Scientist: The target is an N-acetyltransferase from Actinomycetes. The site mixes greasy strand residues with histidines and charged loops, so how does a binder cover the nonpolar parts without stranding polar groups away from water?

The target sequence is MNVQKNDDRGSYDAVVDGQVVGMIVYHRPRGDHRITLTHTIVDPAYRGRGIAARLVRHALDDIREQHLTVTNYCTFVADYIADHPEYRQLIDHRFPGHATVPDRPPREHPDDDARAVPDRG

The starting antibody Fv is VH: EVQLVQSGAEVKKPGASVKVSCKASGYTFRFFPIHWVRQAPGQGLEWIGGIDIYEDKTKYRQKFQGRVTMTADTSTSTVYMELSSLRSEDTAVYYCARGPPFDFYTIGGLKIAVWGQGTLVTVSS VL: DVQVTQSPSSLSASVGDRVTITCRSSQSLEDDHGNNYLSWYLHKPGKAPQLLIYEASDRASGVPDRFSGSGSGTDFTLTISSLQPEDFATYYCMQFYSTSPTFGQGTKVEIK

Colleague: The structures and outcomes here come from computation, so they are plausible predictions that no measurement confirms. HC and LC mark the binder's heavy and light chains, each numbered sequentially.

Scientist: Assume HC P101N is introduced in CDR-H3. Is binding predicted to drop?

Colleague: No, it's predicted to stay about level. Proline rests against target R9, M23 and V25, whereas asparagine only grazes target H39 in a shifted pose. The contacts don't explain why that loss costs so little. The start remains the running best.

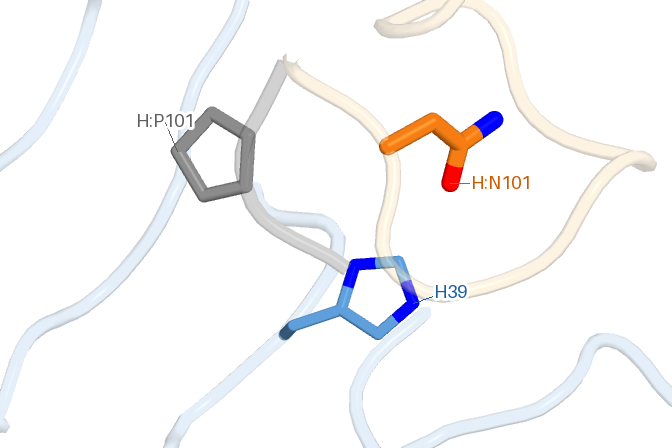
HC P101N near target H39, with the old binder laid onto the new pose, the old side chain gray, the new one orange and the target residue blue. Here and below, any dashes link polar atoms that lie close in one sampled model; only those that persist from model to model count as bonds in the text.

Scientist: What's the binding verdict on LC H33E, in CDR-L1?

Colleague: Favorable: stronger predicted binding. Histidine hydrogen-bonds to target Y73, lies against target F95 and uses its backbone to hydrogen-bond to target R34. As the pose adjusts, glutamate keeps the Y73 bond and F95 contact, leans on Y73 too, and forms a salt bridge with R34. That charge pairing probably explains the gain. This variant becomes the running best.

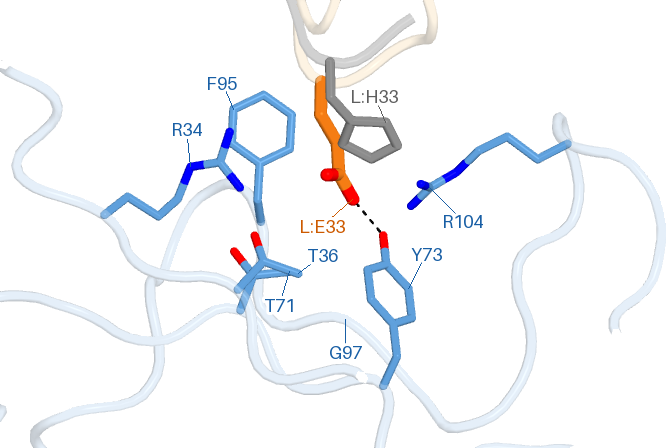
LC H33E with target residues including R34, Y73 and F95.

Scientist: I'm thinking about HC F31Y in CDR-H1. Worth it?

Colleague: Probably not; binding is predicted to fall sharply. Phenylalanine nestles among target V20, V21, G22, M23, I41, V42 and D43. The tyrosine variant has no reliable modelled pose, so I can only infer that this largely nonpolar pocket accommodates an added hydroxyl poorly. Phenylalanine stays.

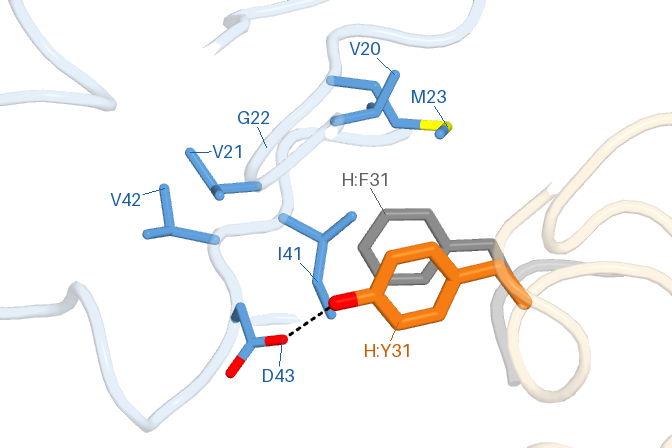
HC F31Y with target V20 to M23 and I41 to D43.

Scientist: Suppose LC D32I goes into CDR-L1. Does predicted binding drop?

Colleague: No, it's predicted to rise. Aspartate only brushes target F95, and isoleucine has no lasting target contact, so the benefit looks indirect. The pose moves: HC K111 gains a salt bridge with target D8, and LC R59 no longer sits near the like charge of target R30, though LC E33 stops leaning on target Y73. The change joins LC H33E in the running best.

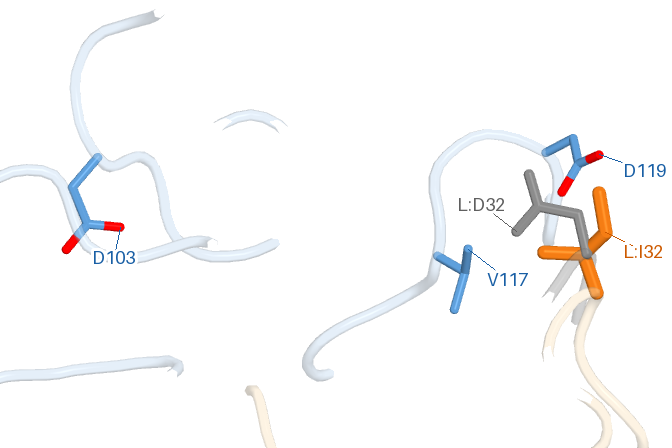
LC D32I with target D103, V117 and D119.

Scientist: What's the verdict on its neighbor, LC D31K?

Colleague: Unfavorable: much weaker predicted binding. Aspartate touches target V117, while lysine finds no stable partner. In the altered pose, LC R59 again approaches target R30, and HC I107 leaves target H27. Salt bridges also break between LC D58 and target R30, and between HC K111 and target D8. Reversing the charge may unsettle docking on this arginine-rich surface, so aspartate stays.

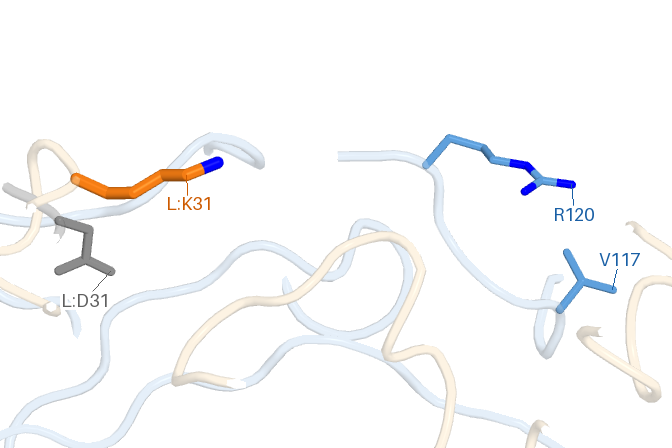
LC D31K with target V117 and R120.

Scientist: Would HC F32L, in CDR-H1, be worth it?

Colleague: Probably not; a large loss of binding is predicted. Phenylalanine spans target R9 and M23, but leucine reaches only R9. The binder shifts, bringing HC F102 against target V25 and breaking the HC K111 salt bridge. The broad ring seems to cover this patch better than a branched side chain can, and it is kept.

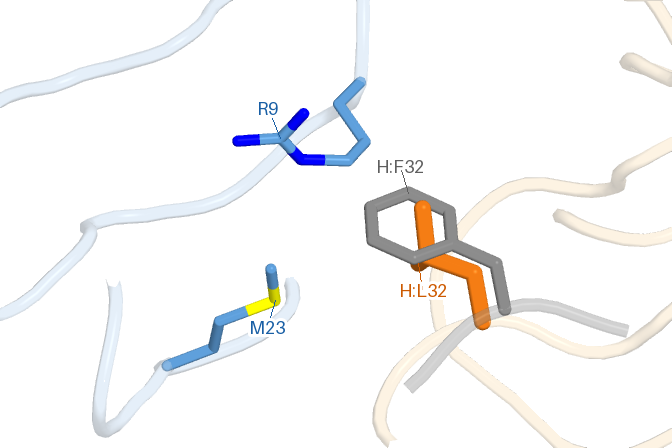
HC F32L with target R9 and M23.

Scientist: Assume LC T99H is made in CDR-L3. Is binding expected to weaken?

Colleague: No, it's expected to hold about steady. Threonine touches target D113 and hydrogen-bonds to it through its own backbone, while histidine merely skims target R120. The pose shifts, with LC E33 meeting target P118 and the HC K111 salt bridge opening. The D113 contact appears dispensable, but the running best is unchanged.

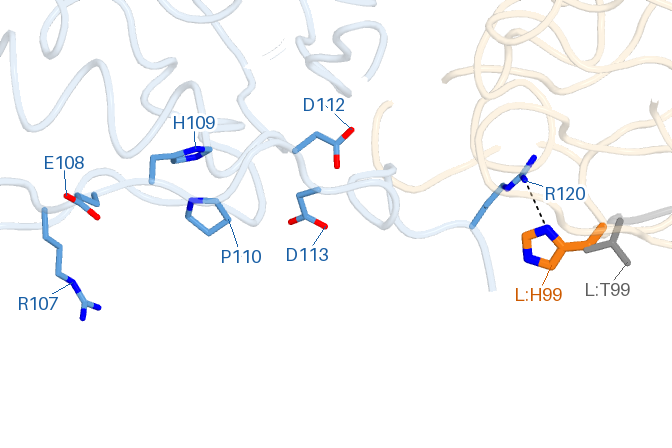
LC T99H with target residues including D113 and R120.

Scientist: What's the binding verdict on LC N35Y, in CDR-L1?

Colleague: Unfavorable: weaker predicted binding. Asparagine hardly reaches target H27 and P29. Tyrosine settles against both and hydrogen-bonds to target R34 and T36. However, the binder moves, LC E55 no longer rests against H27, and the HC K111 salt bridge goes. Fitting the larger ring may cost more than its new contacts repay, so asparagine stays.

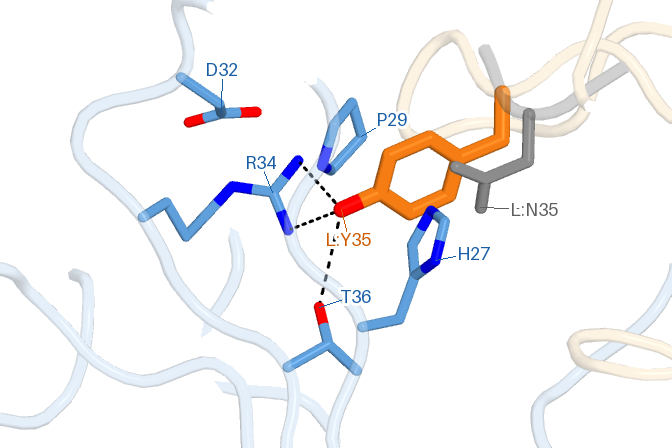
LC N35Y with target residues including H27, P29, R34 and T36.

Scientist: I'm considering LC E33I. Is it worthwhile?

Colleague: Probably not; predicted binding falls steeply. Isoleucine keeps the contact with target F95 but can form neither the salt bridge to target R34 nor the hydrogen bond to target Y73. The shifted pose also takes HC Y54 off target I41 and breaks the HC K111 salt bridge. Glutamate stays, and its lead over both histidine and isoleucine suggests that this position rewards negative charge and hydrogen bonding.

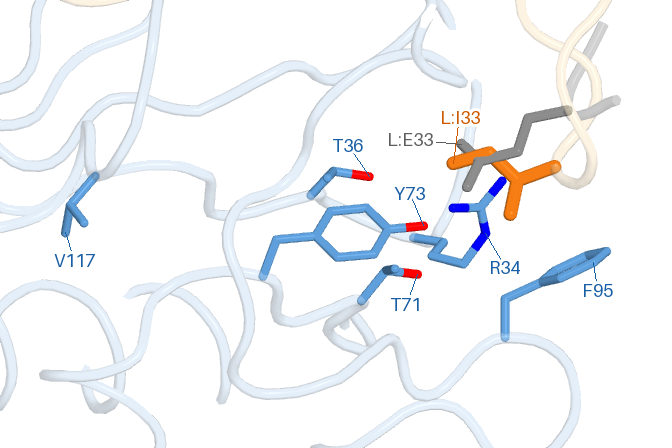
LC E33I with target residues including R34, Y73 and F95.

Scientist: Say HC I107L is introduced in CDR-H3. Is binding predicted to drop?

Colleague: No, it's predicted to stay roughly level, and isoleucine is retained. Both isomers lie against target H27, so the branching seems unimportant here. The pose shifts and the HC K111 salt bridge disappears again, which suggests that losing it doesn't by itself explain the earlier declines.

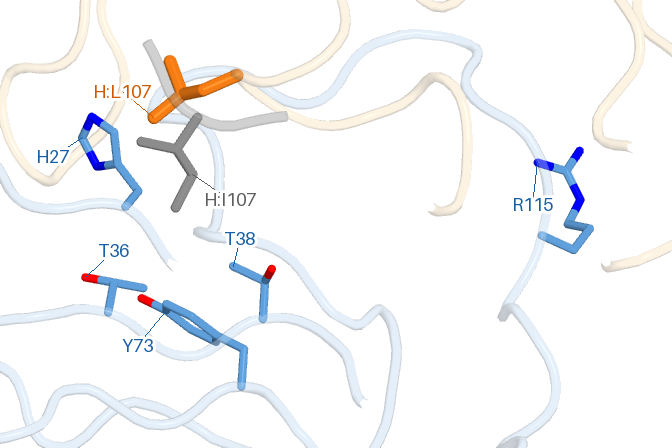
HC I107L with target residues including H27, T36 and T38.

Scientist: What's the verdict on HC F102G, in the same loop?

Colleague: Favorable: stronger computed binding. Phenylalanine presses on target H39 and I41, which glycine scarcely touches. In the new pose, though, HC D103 hydrogen-bonds to H39 and HC I107 gains target T38 and R104, while the HC K111 salt bridge is lost. Removing the ring, or freeing the backbone, may let the neighboring residues seat better. This change is carried into the running best.

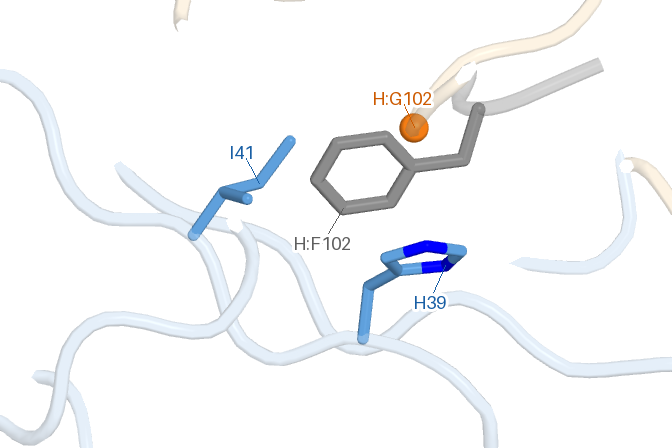
HC F102G with target H39 and I41.

Scientist: How about HC Y54F in CDR-H2? Worth it?

Colleague: Not for binding; no real change is expected. Either ring lies on target I41, but removing the hydroxyl ends the hydrogen bonds to target R47 and the backbone of target V42. HC I107 also loses target R104. Those hydrogen bonds may do little more than replace bonds to water. The running best keeps tyrosine.

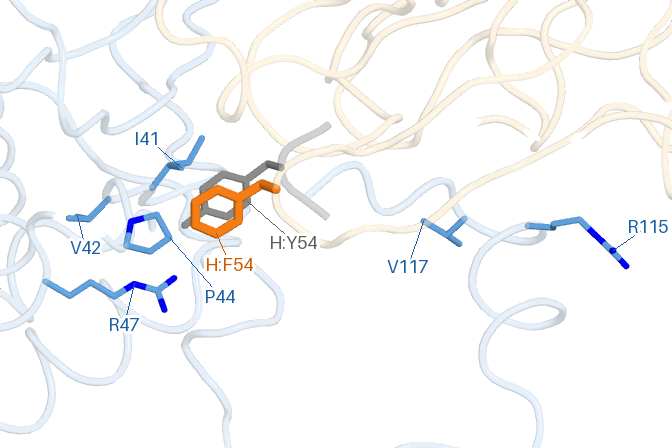
HC Y54F with target residues including I41, V42 and R47.

Scientist: Assume HC F31V is introduced. Does modelled binding drop?

Colleague: Yes, it's predicted to drop a long way. Of the whole pocket that phenylalanine fills, valine reaches only target I41. Elsewhere, HC I107 loses target T36 and R104, and LC D31 loses target P105. Valine is nonpolar but apparently too short, so it isn't adopted.

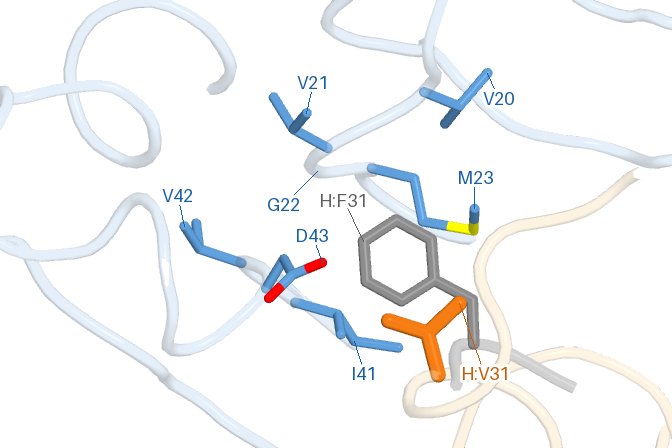
HC F31V with target V20 to M23 and I41 to D43.

Scientist: What's the verdict on HC F31Y, now that LC D32I and HC F102G are present?

Colleague: Unfavorable: far weaker predicted binding. Tyrosine keeps most of phenylalanine's contacts and hydrogen-bonds to the backbones of target V21 and D43, but loses target G22 and V42. Although LC E33 gains packing against target Y73, HC D103 loses its bond to target H39 and HC I107 leaves target R104. The hydroxyl may disturb the ring's fit even when it finds partners. Phenylalanine stays.

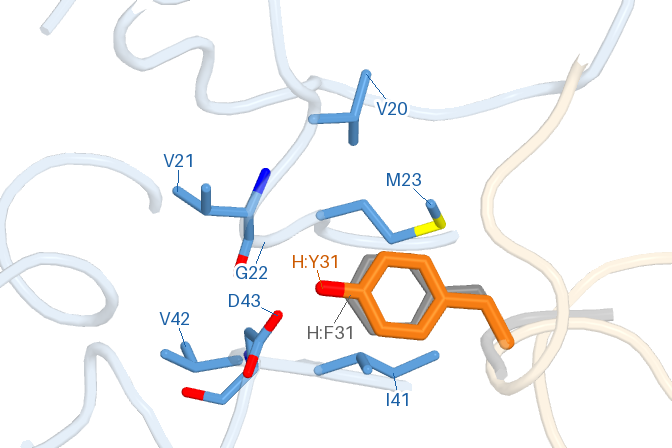
HC F31Y with target residues including V21, G22, V42 and D43.

Scientist: Which design ranks highest overall?

Colleague: The one combining LC H33E, LC D32I and HC F102G. Its predicted binding is far better than the start's, and its interface is modelled with confidence.

Its sequence is VH: EVQLVQSGAEVKKPGASVKVSCKASGYTFRFFPIHWVRQAPGQGLEWIGGIDIYEDKTKYRQKFQGRVTMTADTSTSTVYMELSSLRSEDTAVYYCARGPPGDFYTIGGLKIAVWGQGTLVTVSS VL: DVQVTQSPSSLSASVGDRVTITCRSSQSLEDIEGNNYLSWYLHKPGKAPQLLIYEASDRASGVPDRFSGSGSGTDFTLTISSLQPEDFATYYCMQFYSTSPTFGQGTKVEIK

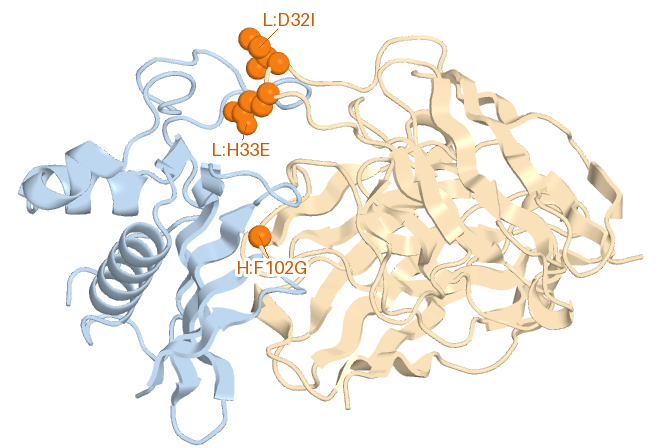
The whole final complex, with the target pale blue, the binder pale orange and the side chains that differ from the start as orange spheres.

Scientist: So what does this target want from a binder?

Colleague: The predictions favor phenylalanine at HC 31, filling the pocket around target V20, M23 and I41, and another at HC 32, spanning target R9 and M23. In CDR-L1 they favor glutamate at LC 33, paired with target R34 and Y73, and isoleucine over aspartate at LC 32. Glycine is preferred to phenylalanine at HC 102, apparently helping HC D103 and HC I107 engage the target.

There is latitude for tyrosine or phenylalanine at HC 54, proline or asparagine at HC 101, isoleucine or leucine at HC 107, and threonine or histidine at LC 99. The predictions argue against shrinking either CDR-H1 phenylalanine, adding a hydroxyl at HC 31, reversing the charge at LC 31, making LC 33 nonpolar, or placing a bulky tyrosine at LC 35.